Side-chain changes in a minibinder for nucleoid-associated protein MSI_00330

Our target is nucleoid-associated protein MSI_00330 from Spirochaetales, possibly a single domain of it.

The target sequence is: MNPFDILKNAGQIKQQGEKLQQELAQITAEGSSGGRMVTITLNGKFEMKGIKLDPICVDNRDVGMLEDLIVAAHKNAMDNIQEQIKERTSSLLGGLDLGALGL

The starting minibinder is: SAEDMNSLLASMIKGALKLLERLKQEVEAGGDLDELKEHLEVLKDLAREWVHNAKLAFRGSPEFARKVKRRFEQAEREVERAIAARE

Predicted complex (target, then binder):
């Protein structure tokens, strides 16, 4: 095997990894707190795509409560996006022949 | 889609392991060690990149990323042993 072929094939595999990152970016999930007073949307790369605040939770005399709601909504969104990824990948990993891959 | 992600994962893992095996074969066939050592570093960087991506993708199932990491490290050590046998 030509050593140049190794580098060429490594480049092709790297491009497949970039496609995987793009697929992860397309997965989204929401998390909420306070009965949906705060809703946060994350994608599969854990980027925040949006936040929605119900005006009832916006009170300038108690900013600490709003901060707590945001933290809780983000934690819930993190749990949900991880479950989305797990569901999509655990089903697929169950279909992969891990023994044939040496895993 | 879920099928696309599975196909990409399988292709990347299988592809990287095949390249490491081919590199080992080139070392055993008497290829230029300076070039082959450079290629090993490229493949090790690729493997580390994949393990990082797998950890992001499978945070809810970290055992998979760890198994992939161990398998890549095993293949890398086989190449390194073949190199050492010629030095």
């Amino acid at each position: 095997m030509n050593p140049f072929d190794i580098l060429k094939n490594a480049g092709q595999i790297k491009q497949q990894g970039e496609k995987l990152q793009q697929e992860l970016a397309q997965i989204t999930a929401e998390g909420s707190s306070g009965g949906r007073m705060v809703t946060i949307t994350l994608n599969g790369k854990f980027e925040m795509k949006g936040i929605k605040l119900d005006p009832i939770c916006v009170d300038n005399r108690d900013v600490g409560m709003l901060e707590d709601l945001i933290v809780a909504a983000h934690k819930n969104a993190m749990d949900n996006i991880q479950e989305q990824i797990k569901e999509r990948t655990s089903s697929l990993l169950g279909g992969l022949d891990l023994g044939a891959l040496g895993l | 889609s879920a099928e696309d992600m599975n196909s990409l994962l399988a292709s990347m893992i299988k592809g990287a392991l095949k390249l490491l095996e081919r590199l080992k074969q080139e070392v055993e066939a008497g290829g230029d060690l300076d070039e082959l050592k450079e290629h090993l570093e490229v493949l090790k960087d690729l493997a580390r990149e994949w393990v990082h991506n797998a950890k992001l993708a499978f945070r809810g199932s970290p055992e998979f990323a760890r198994k992939v990491k161990r398998r890549f490290e095993q293949a890398e050590r086989e190449v390194e042993r073949a190199i050492a046998a010629r030095e």

All structures here are predicted, and every verdict on binding is computed from them rather than measured.

We begin with valine in place of the binder's Asn6 and isoleucine in place of His39. Asn6, in the first helix, touches the target's Leu92; His39, in the second, meets target Pro3, Ile6 and Leu7. The pair is predicted to strengthen binding and becomes the incumbent, the design we build on. Ile39 keeps the same partners, while Val6 also reaches target Leu96. Nonpolar side chains probably suit these greasy patches, though we cannot divide the credit.

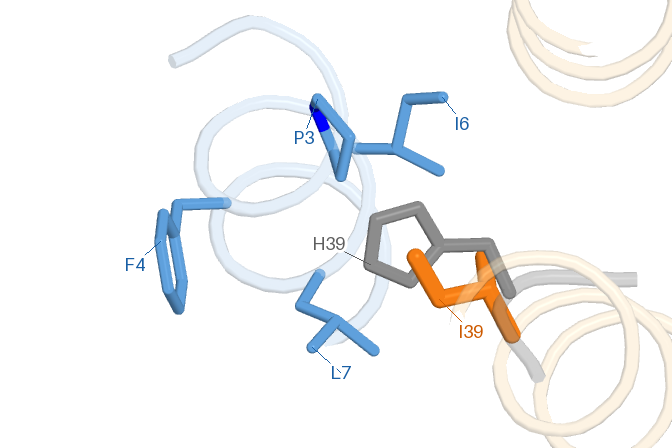
Isoleucine (orange) in place of His39 (gray), with target Pro3, Phe4, Ile6 and Leu7 (blue). These views use one predicted model apiece and draw its polar contacts as dashes; the text goes by what most predictions agree on, which may be fewer bonds.

Next, the second helix takes lysine in place of Leu36, which touches target Pro3, and isoleucine in place of Glu49, which forms a salt bridge with target Lys14. Predicted binding hardly moves, so the incumbent stays. Both new residues keep their neighbors, and packing against Lys14 may offset the lost bridge.

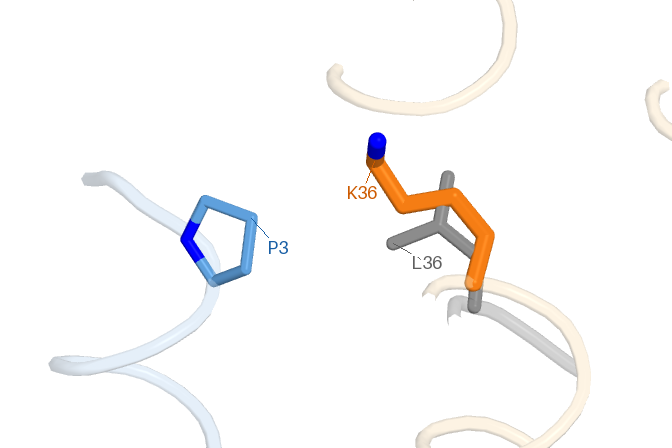
Lysine in place of Leu36, beside target Pro3.

Now we put methionine in place of Leu56, which rests on target Leu24 and Phe46, and tryptophan in place of Val68, a third-helix residue against target Leu103. This is predicted to weaken binding, and we drop both. Met56 only grazes Phe46, and Trp68 only brushes target Leu98. The longer side chains apparently fit less well, though either could be responsible.

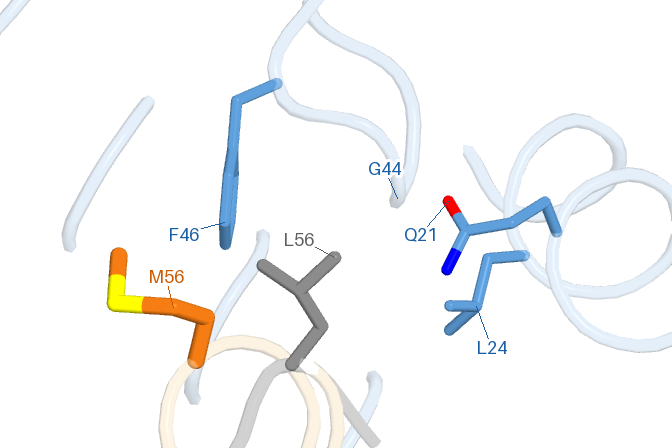
Methionine in place of Leu56, near target Leu24 and Phe46.

What about methionine in place of Ile39, against target Pro3, Ile6 and Leu7? The prediction is essentially unchanged, and isoleucine stays. Methionine covers the same residues, suggesting that this patch accepts more than one nonpolar shape.

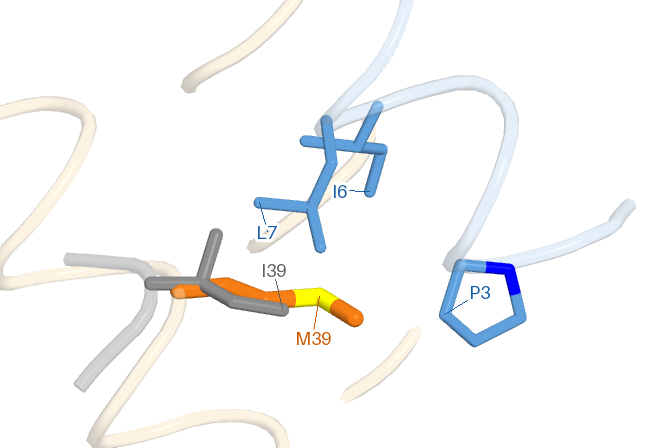
Methionine in place of Ile39, with target Pro3, Ile6 and Leu7.

At the end of the second helix, we try valine in place of Ala57, whose backbone hydrogen-bonds to target Thr89. The mutation is predicted to strengthen binding and joins the incumbent. Valine preserves that bond and adds contact with target Leu20, plausibly filling space that alanine leaves empty.

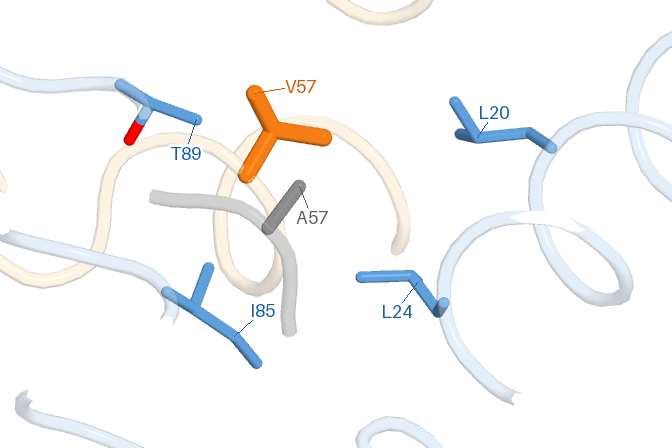
Valine in place of Ala57, among target Leu20, Leu24, Ile85 and Thr89.

Next door in the loop comes tyrosine in place of Phe58, whose ring lies against target Thr89, Leu93 and Leu96. Predicted binding weakens, so we keep phenylalanine. Of those partners, tyrosine retains only Leu93. Its added hydroxyl is probably hard to accommodate on this largely nonpolar surface.

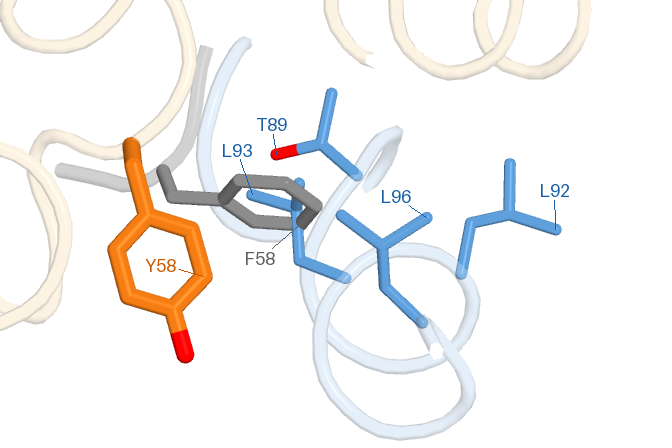
Tyrosine in place of Phe58, with target Thr89, Leu92, Leu93 and Leu96.

In the first helix, we put arginine in place of Asp4, whose negative charge sits close to that of target Glu23. Modelled binding stays level, and the incumbent holds. Arginine lies against Glu23 and forms a salt bridge with it, so the contacts alone do not explain the lack of a gain.

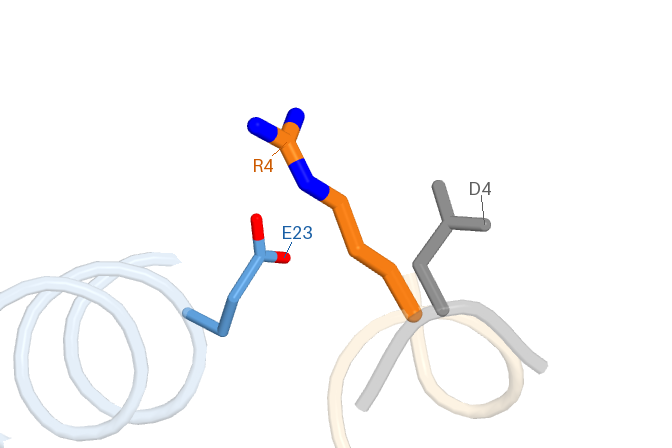
Arginine in place of Asp4, beside target Glu23.

The third helix now takes tyrosine in place of Lys67 and serine in place of Val68. Lys67 skims target Leu98 and Leu103, while Val68 leans on Leu103. This round is predicted to weaken binding sharply and is discarded. Tyr67 meets Leu103 and hydrogen-bonds to its backbone, but Ser68 has no lasting partner, and the binder's Val57 loses target Leu20. Losing the nonpolar valine may be the cost, although tyrosine could share the blame.

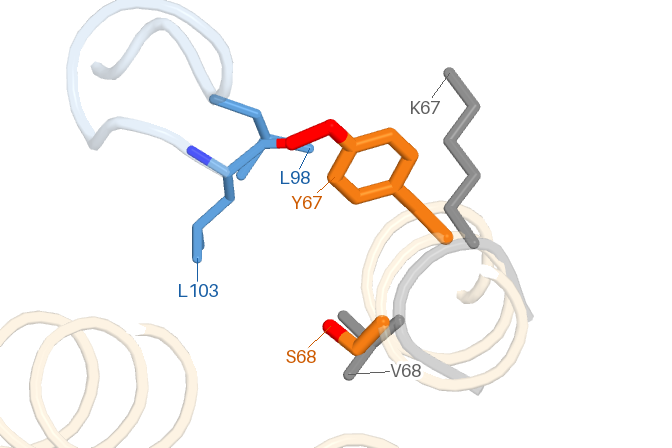
Tyrosine in place of Lys67 and serine in place of Val68, with target Leu98 and Leu103.

Back in the loop, we try proline in place of Arg59, which touches target Phe46 and Gln82. Predicted binding strengthens, giving us a new incumbent. Proline sits against target Gln82, Ile85 and Lys86. Its compact ring may suit that helix face, and its restricted backbone may steady the loop.

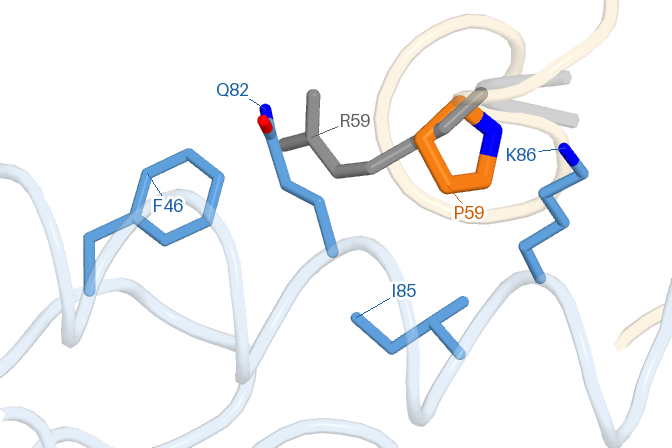
Proline in place of Arg59, with target Phe46, Gln82, Ile85 and Lys86.

Then we have phenylalanine in place of Asn53 and methionine in place of Lys67. Asn53, in the second helix, touches target Leu20 and hydrogen-bonds to target Gln21; Lys67 just reaches target Leu103. Computed binding is much the same, and neither is kept. Phe53 contacts both partners without the hydrogen bond, and Met67 settles against target Leu98 and Leu103. Gains and losses may cancel.

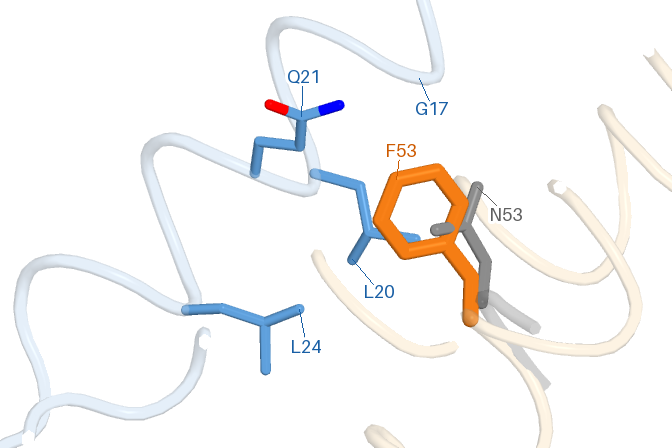
Phenylalanine in place of Asn53, near target Leu20 and Gln21.

The first helix receives serine in place of Ala10, beside target Leu101, and asparagine in place of Leu19, which spans target Met1, Ile6, Asn9, Ala10 and Ile13. We see little change in predicted binding and retain the incumbent. Ser10 still meets Leu101. Asn19 keeps only Ile6 but hydrogen-bonds to its backbone, perhaps compensating for the lost packing.

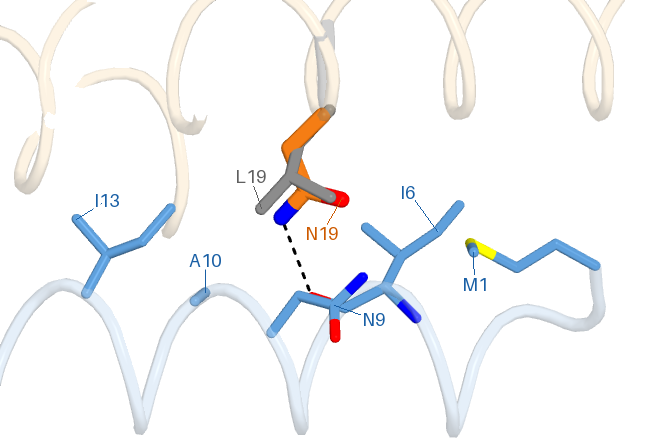
Asparagine in place of Leu19, with target Met1, Ile6, Asn9, Ala10 and Ile13.

Consider alanine in place of Arg22, a first-helix residue touching target Met1 and Ile6, along with valine in place of Ala54, which has no consistent target contact. The prediction is a draw, so neither carries forward. Ala22 reaches the same partners and Val54 still finds none, which may explain the indifference.

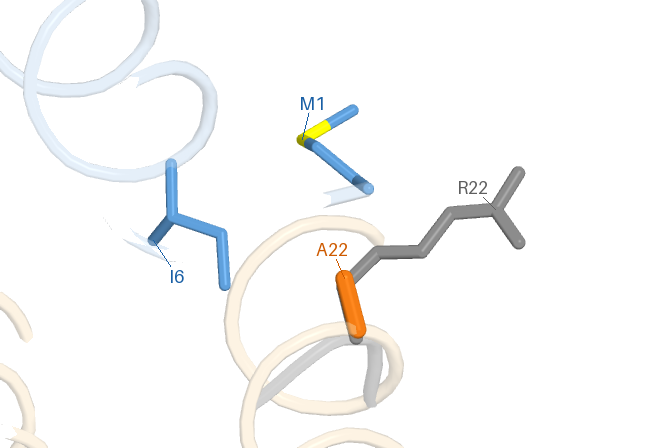
Alanine in place of Arg22, with target Met1 and Ile6.

In the loop, we put glutamine in place of Pro59, which meets target Gln82, Ile85 and Lys86, and tryptophan in place of Ser61, which grazes target Leu93. Together they are predicted to weaken binding, and we set them aside. Gln59 loses Lys86, while Trp61 spreads across target Lys86, Thr89, Ser90 and Leu93. Added contact is evidently not enough: the loop may miss proline's stiffness, or tryptophan may disturb packing elsewhere.

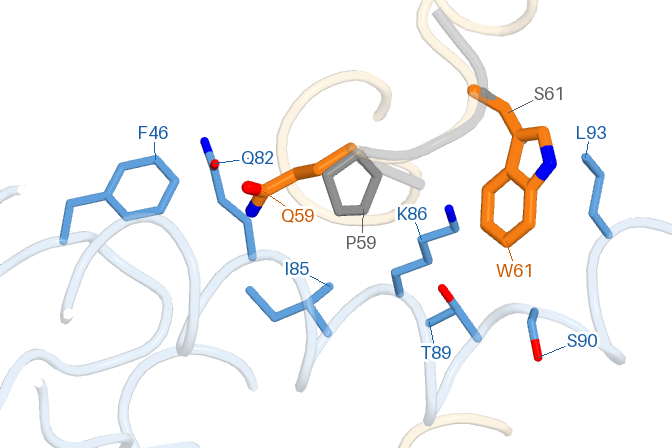
Glutamine in place of Pro59 and tryptophan in place of Ser61, near target Gln82, Ile85, Lys86, Thr89 and Leu93.

Here is alanine in place of Arg22 by itself, again at target Met1 and Ile6. Predicted binding holds steady, as does the incumbent. Both contacts survive, suggesting that arginine's charged tip contributes little.

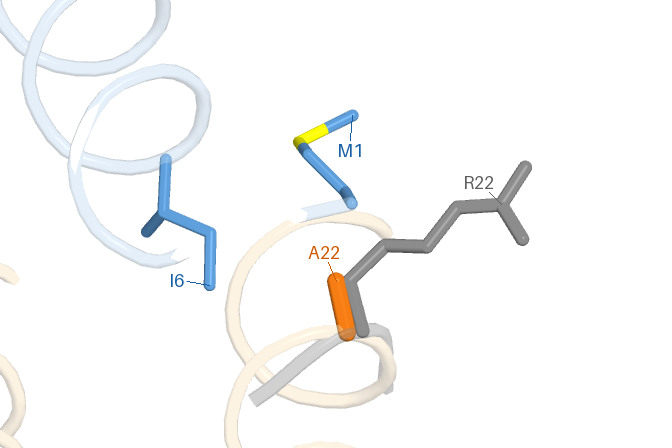
Alanine alone in place of Arg22, beside target Met1 and Ile6.

Now take leucine in place of Asp4, still near the like charge of target Glu23, and isoleucine in place of Trp50, a second-helix residue covering target Ile13, Gln16, Gly17 and Leu20. The round is predicted to strengthen binding, and both mutations enter the incumbent. Leu4 rests against Glu23 and Ile50 only brushes Ile13, while the binder's Ser11 gains a hydrogen bond to Gln16. Relief of repulsion is unlikely to be the whole story, since arginine at position 4 brings no gain. Leucine's packing may help, or removing the bulky ring may let the helices settle.

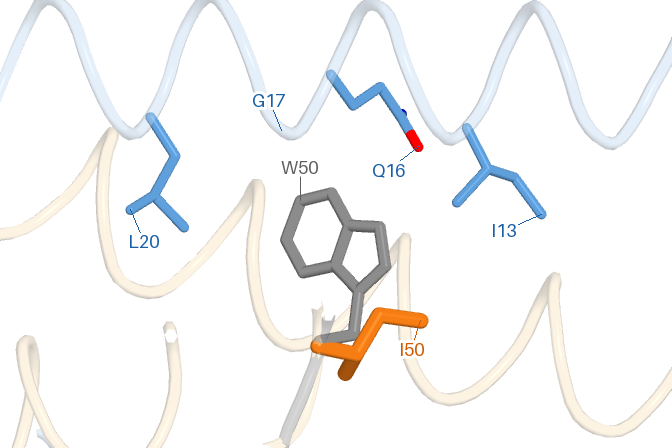
Isoleucine in place of Trp50, with target Ile13, Gln16, Gly17 and Leu20.

We turn to lysine in place of Arg22, against target Met1 and Ile6, and aspartate in place of Glu35, which touches target Pro3 from the second helix. Predicted binding is comparable, and the incumbent remains. Lysine keeps both partners, while the shorter aspartate loses Pro3, apparently a dispensable contact.

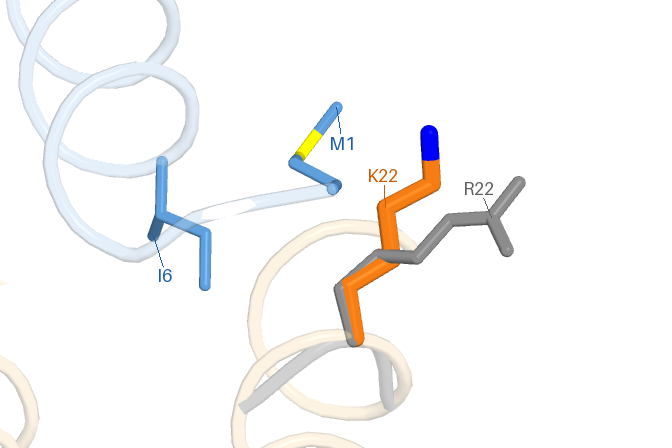
Lysine in place of Arg22, with target Met1 and Ile6.

The best design overall carries Leu4, Val6, Ile39, Ile50, Val57 and Pro59. It is predicted to bind far more strongly than the start, with a confidently modelled interface.

Its sequence is: SAELMVSLLASMIKGALKLLERLKQEVEAGGDLDELKEILEVLKDLAREIVHNAKLVFPGSPEFARKVKRRFEQAEREVERAIAARE

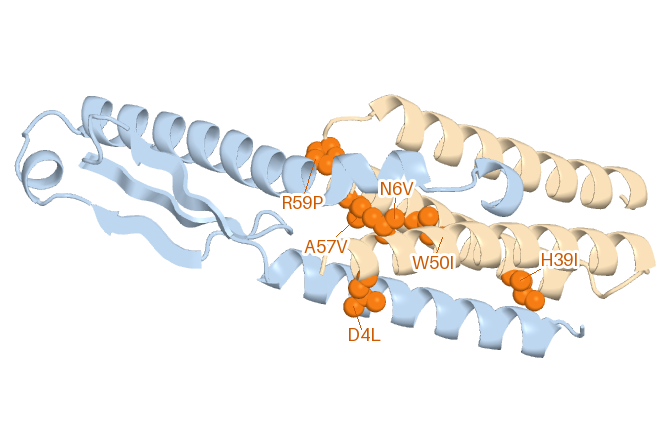
The final complex, with the target pale blue, the binder pale orange and side chains that differ from the start as orange spheres.

So what does this target want? The predictions favor well-fitted nonpolar side chains. The clearest cases are valine at binder position 57 against target Leu20, phenylalanine at 58 against target Thr89, Leu93 and Leu96, and proline at 59 against target Gln82, Ile85 and Lys86. Paired mutations support valine at 6 with isoleucine at 39, where methionine also serves, and leucine at 4 with isoleucine at 50. Less directly, they favor keeping the binder's Leu56 and Val68.

Charge pairing at binder positions 4 and 49 seems to matter little, and position 22 is tolerant. The predictions argue against tyrosine at 58, against the combinations that put tryptophan at 61 or 68, and most strongly against tyrosine at 67 together with serine at 68.